# Interface mutations in a nanobody designed against a Helicobacter glycosyl transferase domain protein

The starting design was a 116-residue nanobody, modelled with its CDR2, CDR3 and part of its framework against a glycosyl transferase family 1 domain-containing protein from Helicobacter.

Target sequence: MNISNYYPEKGQEMVLRAYYASQACIPLVFVGSLNSGHTLDRLKALKRHQLDTKYGFKEVLFFYDIERAAVLELCKAATLFLHGSYGDYECFPMVLLESMQYGTPFICTPVGNARELHADLVAGDTDQMATKINAILGDPTYYHHISTQLHKSIHNFTYEKIILKLLENTQ

Starting design: QLQLVESGGGLVQAGGSMRLSCAASGSVKTNAFGWHRQAPGKQRELVAAIIVGLTNYDDSVKGRFTISRDNTKNTVYLQMNSLKVEDTAVYYCARYPARSVNLAYWGQGTQVTVSS

A model of the two together, with the target as the first chain:
Amino acid sequence: MNISNYYPEKGQEMVLRAYYASQACIPLVFVGSLNSGHTLDRLKALKRHQLDTKYGFKEVLFFYDIERAAVLELCKAATLFLHGSYGDYECFPMVLLESMQYGTPFICTPVGNARELHADLVAGDTDQMATKINAILGDPTYYHHISTQLHKSIHNFTYEKIILKLLENTQ
Amino acid sequence: QLQLVESGGGLVQAGGSMRLSCAASGSVKTNAFGWHRQAPGKQRELVAAIIVGLTNYDDSVKGRFTISRDNTKNTVYLQMNSLKVEDTAVYYCARYPARSVNLAYWGQGTQVTVSS
């Protein structure tokens, strides 16, 4: 699952490419609110005209401008979070809180001090993200280990602490 | 033991309506279902999905097709209105277990043929 606005700089293309390059067959869900009328269409076109042709069909769902309560319900159902954005800290801290509350693994780009939160869950490019998707989804023991580590972290983190962690390296 | 059985397909005139059903056998809880279709010589495409009560539609069917679920019957429906010849395909039901690394479960498919 990816949660960010449909803007070119939000890294949804990287997430989409990494998903297709991976062996994952569970659906990919994008959730975004507002405003780049061409970014969503460009992602749909990239999927339909390039990625489905190159890798075969995969199921991708694009949700647009849905209520926050509905976004939270999707987060509770998610198997894995993928985040490719640079600088959208509002959506990413929510993903981290849901991840720690329910033990849902995430993979993200090197945003702020994300490596200090969990170094194994940070991917520098599309190929690294695809490799980490395969490792997490392909090994139920590893998945459970990551899930347990994240769930145990719930007592040590608040939204403010997560944001401060991510901002430490933005300078 | 999980099986998905599609029904309700067949021949219909353009502009007509049809309802597809997908019944699950076996005991599996899930929050996600999808309807897909594949026309001859084309790739399979997502038509509609329902996740935690949220619906999503391909742009080609939006406003004409409606996905719904009856949890008491463990059945998913696709109501297809204003059918076009381009809607002719084999329609597949899919089920996606929540919080699982398991693969999707697919039905056998049901043929929908829209005549002009």

Residues were numbered sequentially along each chain, not by an antibody scheme. In CDR2, Ala49, Ile51 and Leu54 covered a hydrophobic patch formed by target Leu61, Phe63, Ala70 and Leu74. Binder His36 and Tyr96 hydrogen-bonded to target Glu59, while binder Asp58 and Asp59 formed salt bridges with target Arg48 and Lys44. CDR3 extended from target Cys25 and Pro27 to Leu137 and Tyr143.

All structures were predicted, and each effect came from comparing computed interfaces rather than from measurement. Every candidate was built on, and compared with, the best design so far.

## Arg99→Lys + Ser100→Thr + Asn102→Tyr

Three CDR3 residues were mutated. Arg99 had hydrogen-bonded to target Thr104 and the Lys76 backbone, Ser100 had bonded through its backbone to target Thr79, and Asn102 had grazed target Ile26. With these mutations, the binder was predicted to bind about as before, and they were not kept.

Lys99 preserved both hydrogen bonds, and the new tyrosine met target Ala24 and Leu137. The Thr79 bond and the contact of binder Leu103 with target Cys25 disappeared, so gains and losses may have cancelled.

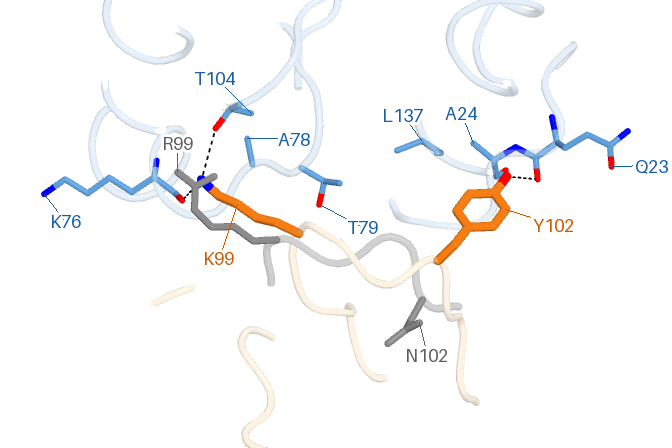
Arg99→Lys and Asn102→Tyr, with old side chains gray, new ones orange, and target residues including Ala24, Lys76, Thr104 and Leu137 blue. Throughout, dashed lines are the polar contacts of just the one model drawn; the text counts only contacts that most of the models share.

## Tyr96→Lys

Lysine replaced a CDR3 tyrosine that had rested on target Pro27 and hydrogen-bonded to Glu59. The mutation left predicted affinity essentially unchanged and was not retained.

Lys96 lay against target Ile26 and Pro27 without forming a salt bridge to Glu59, and binder His36 also lost its bond to that glutamate. The tyrosine appeared dispensable, although a new contact between binder Arg44 and target Phe57 may have compensated.

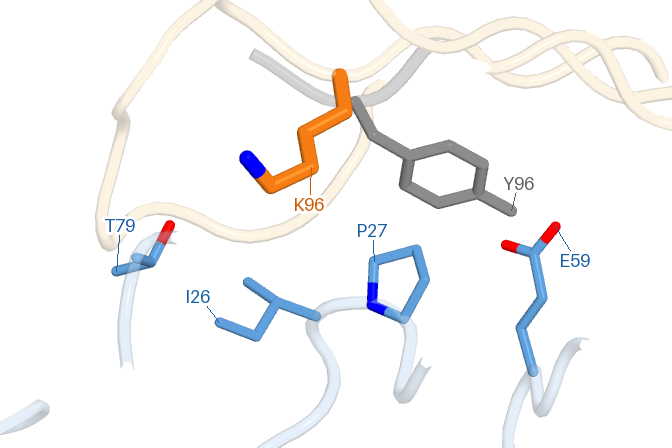
Tyr96→Lys beside target Ile26, Pro27 and Glu59.

## Leu54→Glu

Leu54 in CDR2 had sat against target Phe63, Ala70 and Leu74. When it became glutamate, predicted binding got far worse.

The candidate could not be placed reliably on the target. A likely cause was the cost of stripping water from a carboxylate to set it on a nonpolar surface.

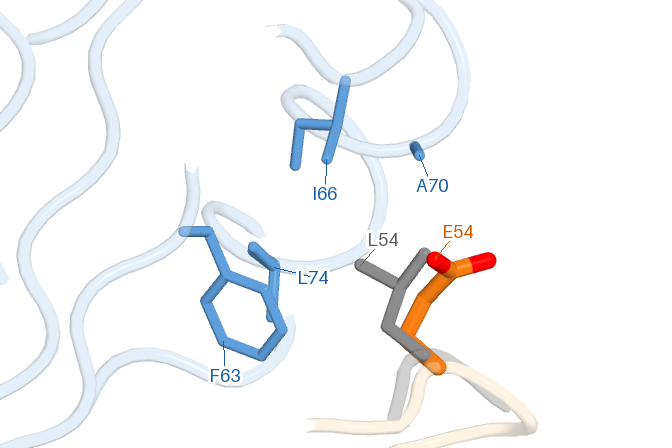
Leu54→Glu, laid onto the earlier pose, with target Phe63, Ala70 and Leu74.

## Asn56→Asp + Arg99→Met

Asn56 in CDR2 had touched target Phe63 and hydrogen-bonded to the Phe62 backbone, while binder Arg99 had bonded to target Lys76 and Thr104. With aspartate and methionine engineered in, the nanobody was predicted to be a looser partner.

No dependable pose emerged. Neither new side chain can normally donate a hydrogen bond, which may have mattered at either site.

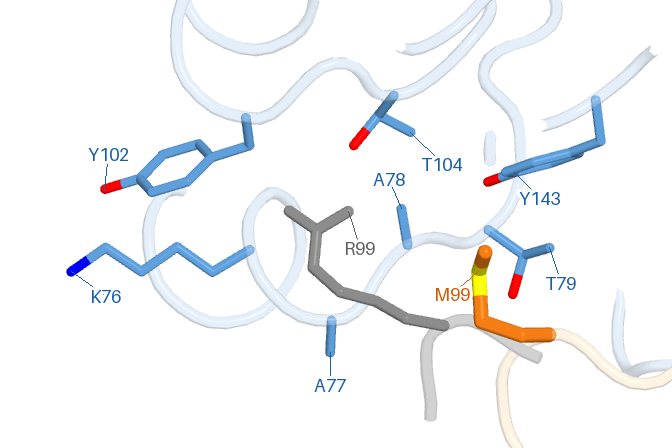
Arg99→Met near target Lys76, Ala77, Tyr102 and Thr104.

## Leu54→Trp + Arg99→Phe

Aromatic residues replaced binder Leu54, on the hydrophobic patch, and Arg99, which had lain along target Ala77 and Tyr102. With this pair, the binder was expected to bind far less avidly.

Its placement was uncertain. Tryptophan may have been too bulky for the leucine's site, and phenylalanine could not reproduce arginine's hydrogen bonds, but the two effects were not separated.

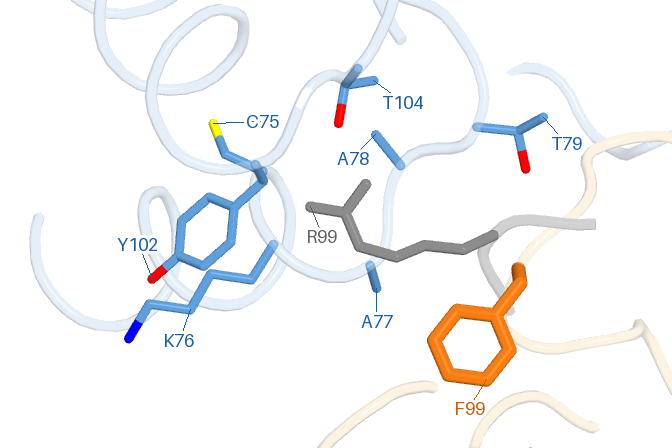
Arg99→Phe, laid onto the earlier pose, with target Lys76, Ala77, Tyr102 and Thr104.

## Ala49→Lys + Asn56→Phe + Val101→Thr

Among the residues mutated here, Ala49 had touched target Leu61, Asn56 had bonded to the target Phe62 backbone, and Val101 had contacted target Leu137 and Tyr143. The combination lowered predicted affinity.

The model gave no trustworthy arrangement. A long, charged side chain beside target Leu61 was one plausible cause, though the other mutations could also have contributed.

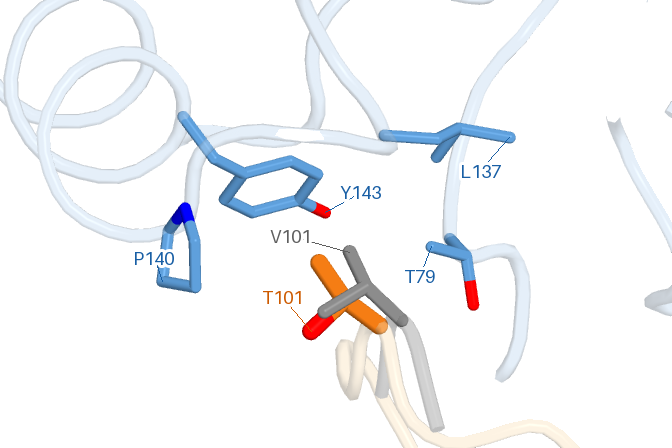
Val101→Thr near target Leu137, Pro140 and Tyr143.

## Gly34→Glu + Arg99→Ser + Ser100→Ile

Gly34 in CDR1 had made no consistent contact, whereas binder Arg99 and Ser100 had together bonded to target Lys76, Thr79 and Thr104. When all three were mutated, computed binding weakened.

No pose was well supported. Serine probably lacked arginine's reach, and glutamate may have been hard to accommodate in a glycine's place. The starting design remained the best design so far.

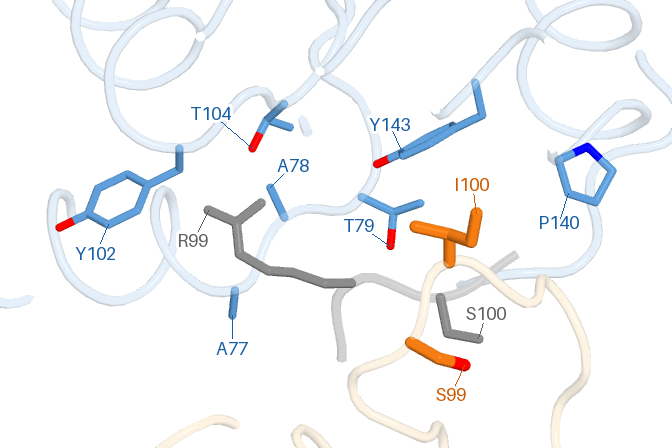
Arg99→Ser and Ser100→Ile, laid onto the earlier pose, with target Ala77, Thr79, Thr104 and Tyr143.

## Ala32→Tyr

Ala32 in CDR1 had no stable contact with the target. With tyrosine in its place, the nanobody was predicted to be a far tighter partner, and this candidate became the best design so far.

Tyr32 lay against target Pro27, Glu59 and Leu61 and hydrogen-bonded to Glu59. The ring apparently filled space that alanine could not reach, extending the hydrophobic interface next to CDR2.

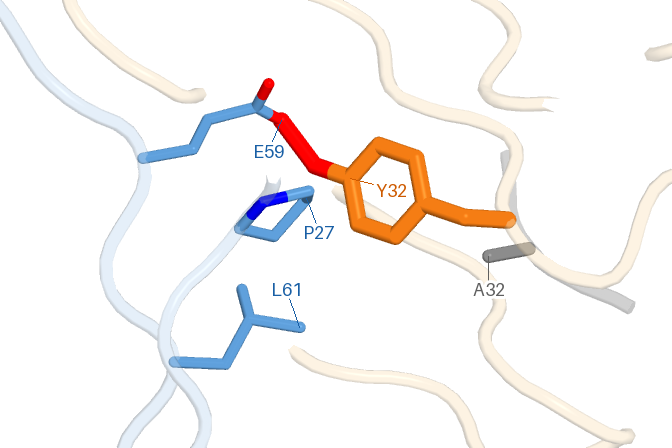
Ala32→Tyr with target Pro27, Glu59 and Leu61.

## Ala49→Arg

Binder Ala49 had contacted target Leu61, which now also supported binder Tyr32. With arginine there, the binder was predicted to bind much less avidly.

The complex had no convincing pose. This single mutation suggested that the site tolerated bulk, charge or both poorly.

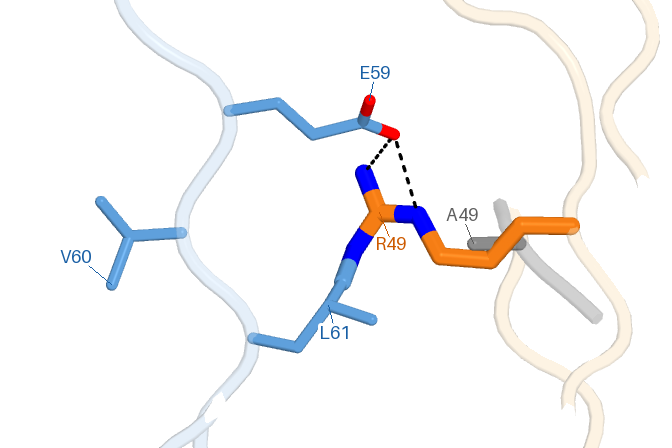
Ala49→Arg beside target Glu59, Val60 and Leu61.

## Ala49→Leu + Arg99→Lys + Val101→Phe

Before these mutations, binder Ala49 had touched target Leu61, Arg99 had bonded to target Thr104 and the Ala78 backbone, and Val101 had met target Thr79, Leu137 and Tyr143. The set reduced modelled affinity.

Leu49 still touched target Leu61 and Lys99 kept both bonds, while Phe101 shifted to target Pro140 and Tyr143. Since Lys99 had appeared in a neutral candidate earlier, crowding at position 49 or altered packing at 101 seemed the likelier cause.

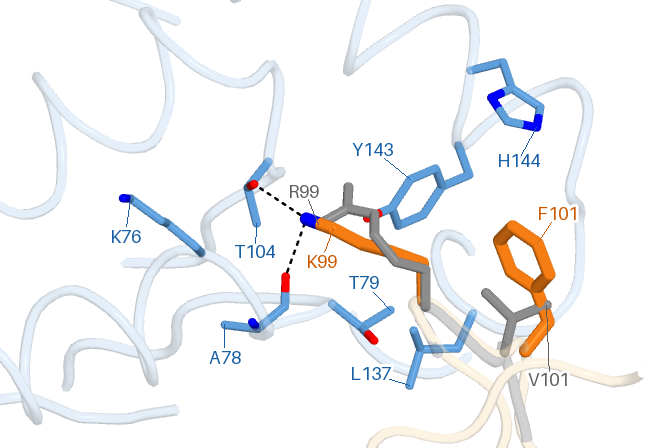
Arg99→Lys and Val101→Phe with target Ala78, Thr104, Leu137 and Tyr143.

## Gly53→Ser + Tyr96→Ala + Val101→Tyr

Gly53 in CDR2 had lacked a steady contact. Binder Tyr96 had touched target Ile26 and Pro27 and bonded to the Cys25 backbone, and binder Val101 had lain against target Thr79, Leu137 and Tyr143. For this combination, predicted binding improved, and all three mutations were carried forward.

Ser53 hydrogen-bonded to target Glu73, although neighbouring Val52 lost its contacts. Ala96 only brushed target Pro27, and Tyr101 rested on target Leu137. The new bond may have helped, but the contacts did not fully explain the gain or single out one mutation.

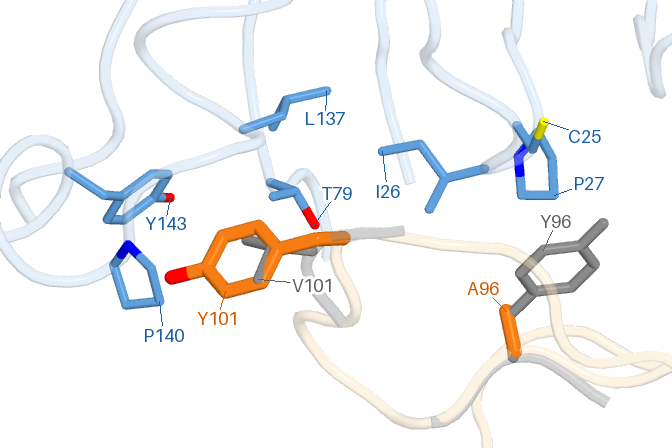
Val101→Tyr and Tyr96→Ala with target Cys25, Pro27, Leu137 and Tyr143.

## Ala49→Tyr + Leu54→Phe

Binder Ala49 and Leu54 had together covered target Leu61, Phe63, Ala70 and Leu74. With aromatic rings at both positions, the nanobody was modelled as a far looser partner.

Both rings reached target Phe63, but Phe54 missed target Leu74, and binder Asn56 lost its packing and its bond to the target Phe62 backbone. The rings probably pushed CDR2 off the target strand, a loss that a new bond from binder Tyr101 to target His144 did not offset.

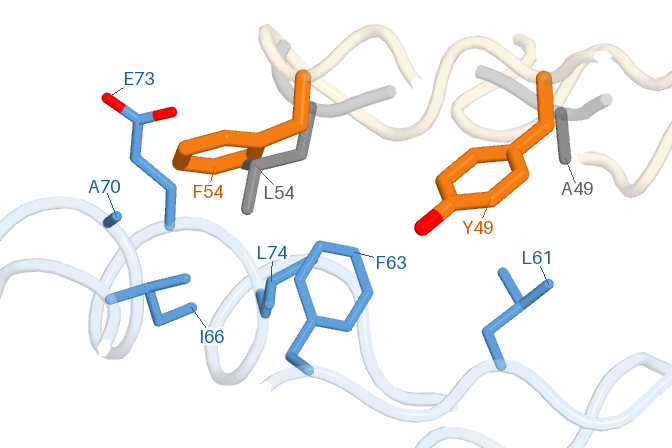
Leu54→Phe and Ala49→Tyr with target Leu61, Phe63, Ala70 and Leu74.

## Leu54→Lys + Leu103→Lys

Lysines replaced binder Leu54, on target Phe63, Ala70 and Leu74, and CDR3 Leu103, on target Pro27 and Glu59. With both, the binder was expected to bind less avidly.

Lys54 formed a salt bridge with target Glu67 and touched Phe63, Ile66 and Ala70, but no longer Leu74. Lys103 scarcely reached target Ile26, and binder Tyr101 left target Leu137. The ion pair apparently did not repay the lost nonpolar packing.

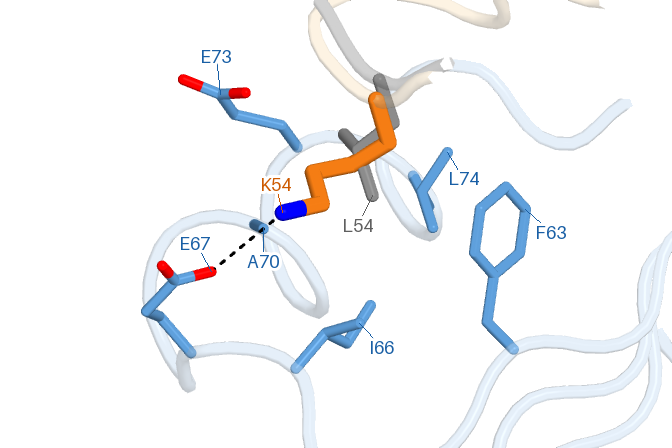
Leu54→Lys with target Phe63, Ile66, Glu67 and Leu74.

## Leu103→Arg

Binder Leu103, which had contacted target Pro27 and Glu59, was next mutated alone. Arginine kept computed affinity about the same and was not adopted.

Arg103 lay against target Cys25 instead, while binder Arg99 lost its bond to target Ala78 and Tyr101 its contact with target Leu137. This tolerance of a positive charge suggested that Lys54 had been the more costly half of the previous pair.

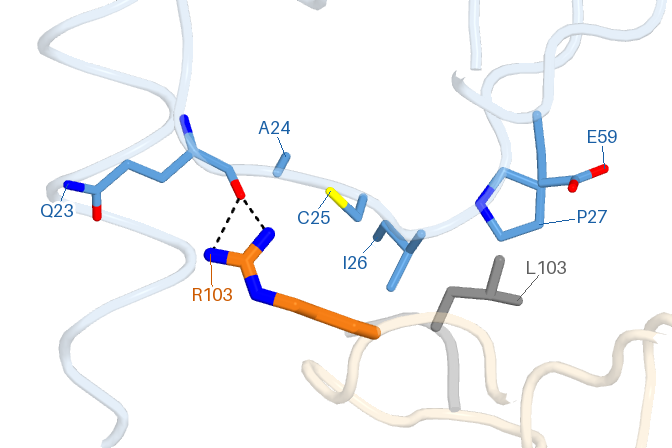
Leu103→Arg near target Cys25, Pro27 and Glu59.

## Tyr32→Phe + Thr55→Ala + Tyr105→Asp

Binder Tyr32 and CDR3 Tyr105 had each hydrogen-bonded to target Glu59, and CDR2 Thr55 had skimmed target Phe63. When these were mutated, predicted binding stayed roughly where it was, and the candidate was set aside.

Both bonds vanished and Asp105 made no lasting contact, but Phe32 retained the packing against target Pro27, Glu59 and Leu61. The benefit at position 32 therefore probably came more from the ring than from the hydroxyl.

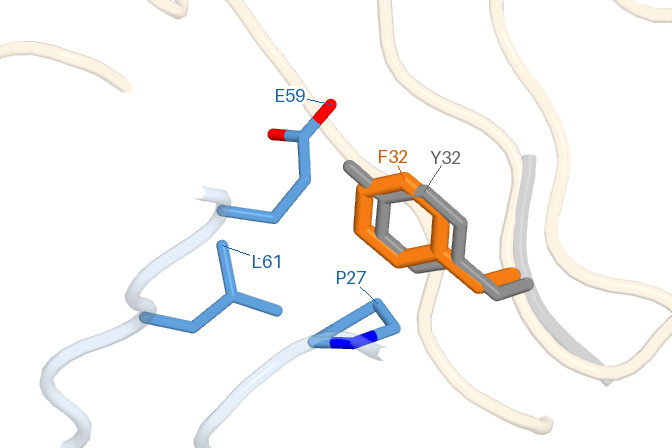
Tyr32→Phe with target Pro27, Glu59 and Leu61.

## Asn56→Tyr + Ala104→Met

Binder Asn56 had touched target Leu61 and Phe63 and bonded to the Phe62 backbone, while CDR3 Ala104 had made no persistent contact. With tyrosine and methionine engineered in, the nanobody was predicted to be a tighter partner, and both were kept.

Tyr56 preserved the backbone bond and added packing against target Phe62. Met104 reached target Cys25, Pro27 and Glu59, and binder Asn102 engaged target Gln23 and Ala24. Broader packing from either mutation or both probably outweighed the losses, which included the contact of binder Ala49 with target Leu61 and the bond of binder Ser53 to target Glu73.

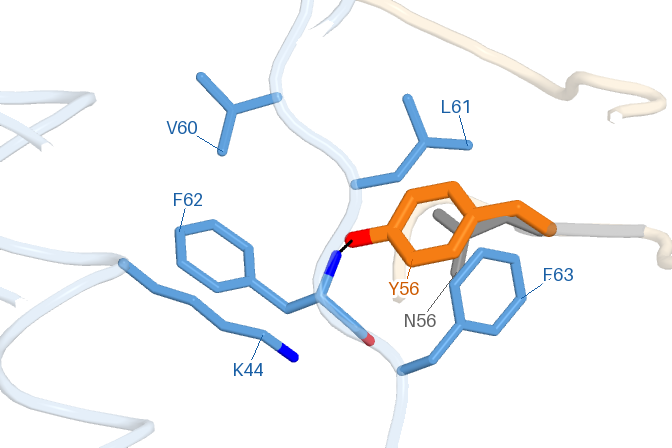
Asn56→Tyr along target Leu61, Phe62 and Phe63.

## Ala32→Tyr + Gly53→Ser + Asn56→Tyr + Tyr96→Ala + Val101→Tyr + Ala104→Met

The best design overall carried these six mutations. It was predicted to bind far better than the starting design, with a confidently modelled interface.

Final design: QLQLVESGGGLVQAGGSMRLSCAASGSVKTNYFGWHRQAPGKQRELVAAIIVSLTYYDDSVKGRFTISRDNTKNTVYLQMNSLKVEDTAVYYCARAPARSYNLMYWGQGTQVTVSS

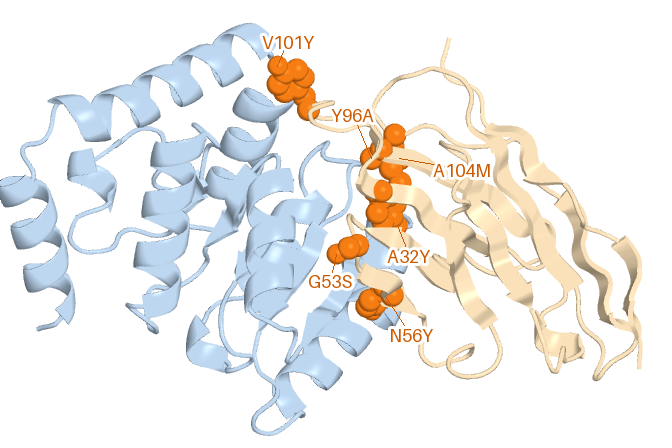
The whole final complex, with the target pale blue, the binder pale orange and side chains that differ from the start as orange spheres.

The predictions favored close nonpolar coverage of target Pro27, Leu61, Phe63 and Leu74. On the binder, this meant an aromatic ring at 32, the only gain traced to a single mutation, alongside aliphatic Leu54 and the never-varied Ile51. Tyr56 and Met104 were favored as a pair, and Ser53, Ala96 and Tyr101 as a group.

Around this core, the predictions were consistent with a long, positively charged hydrogen-bond donor at binder position 99, although it was never mutated alone and its final partner was target Tyr143. The salt bridges from binder Asp58 and Asp59 to target Arg48 and Lys44 remained in the final design but were untested. Individual hydrogen bonds to target Glu59 seemed expendable, and binder position 103 accepted arginine.

The changes to avoid lay chiefly in CDR2. Every candidate that enlarged Ala49, or replaced Leu54 with a charged or aromatic residue, was predicted to bind more weakly. Added bulk fared best where a small residue had not yet reached the target.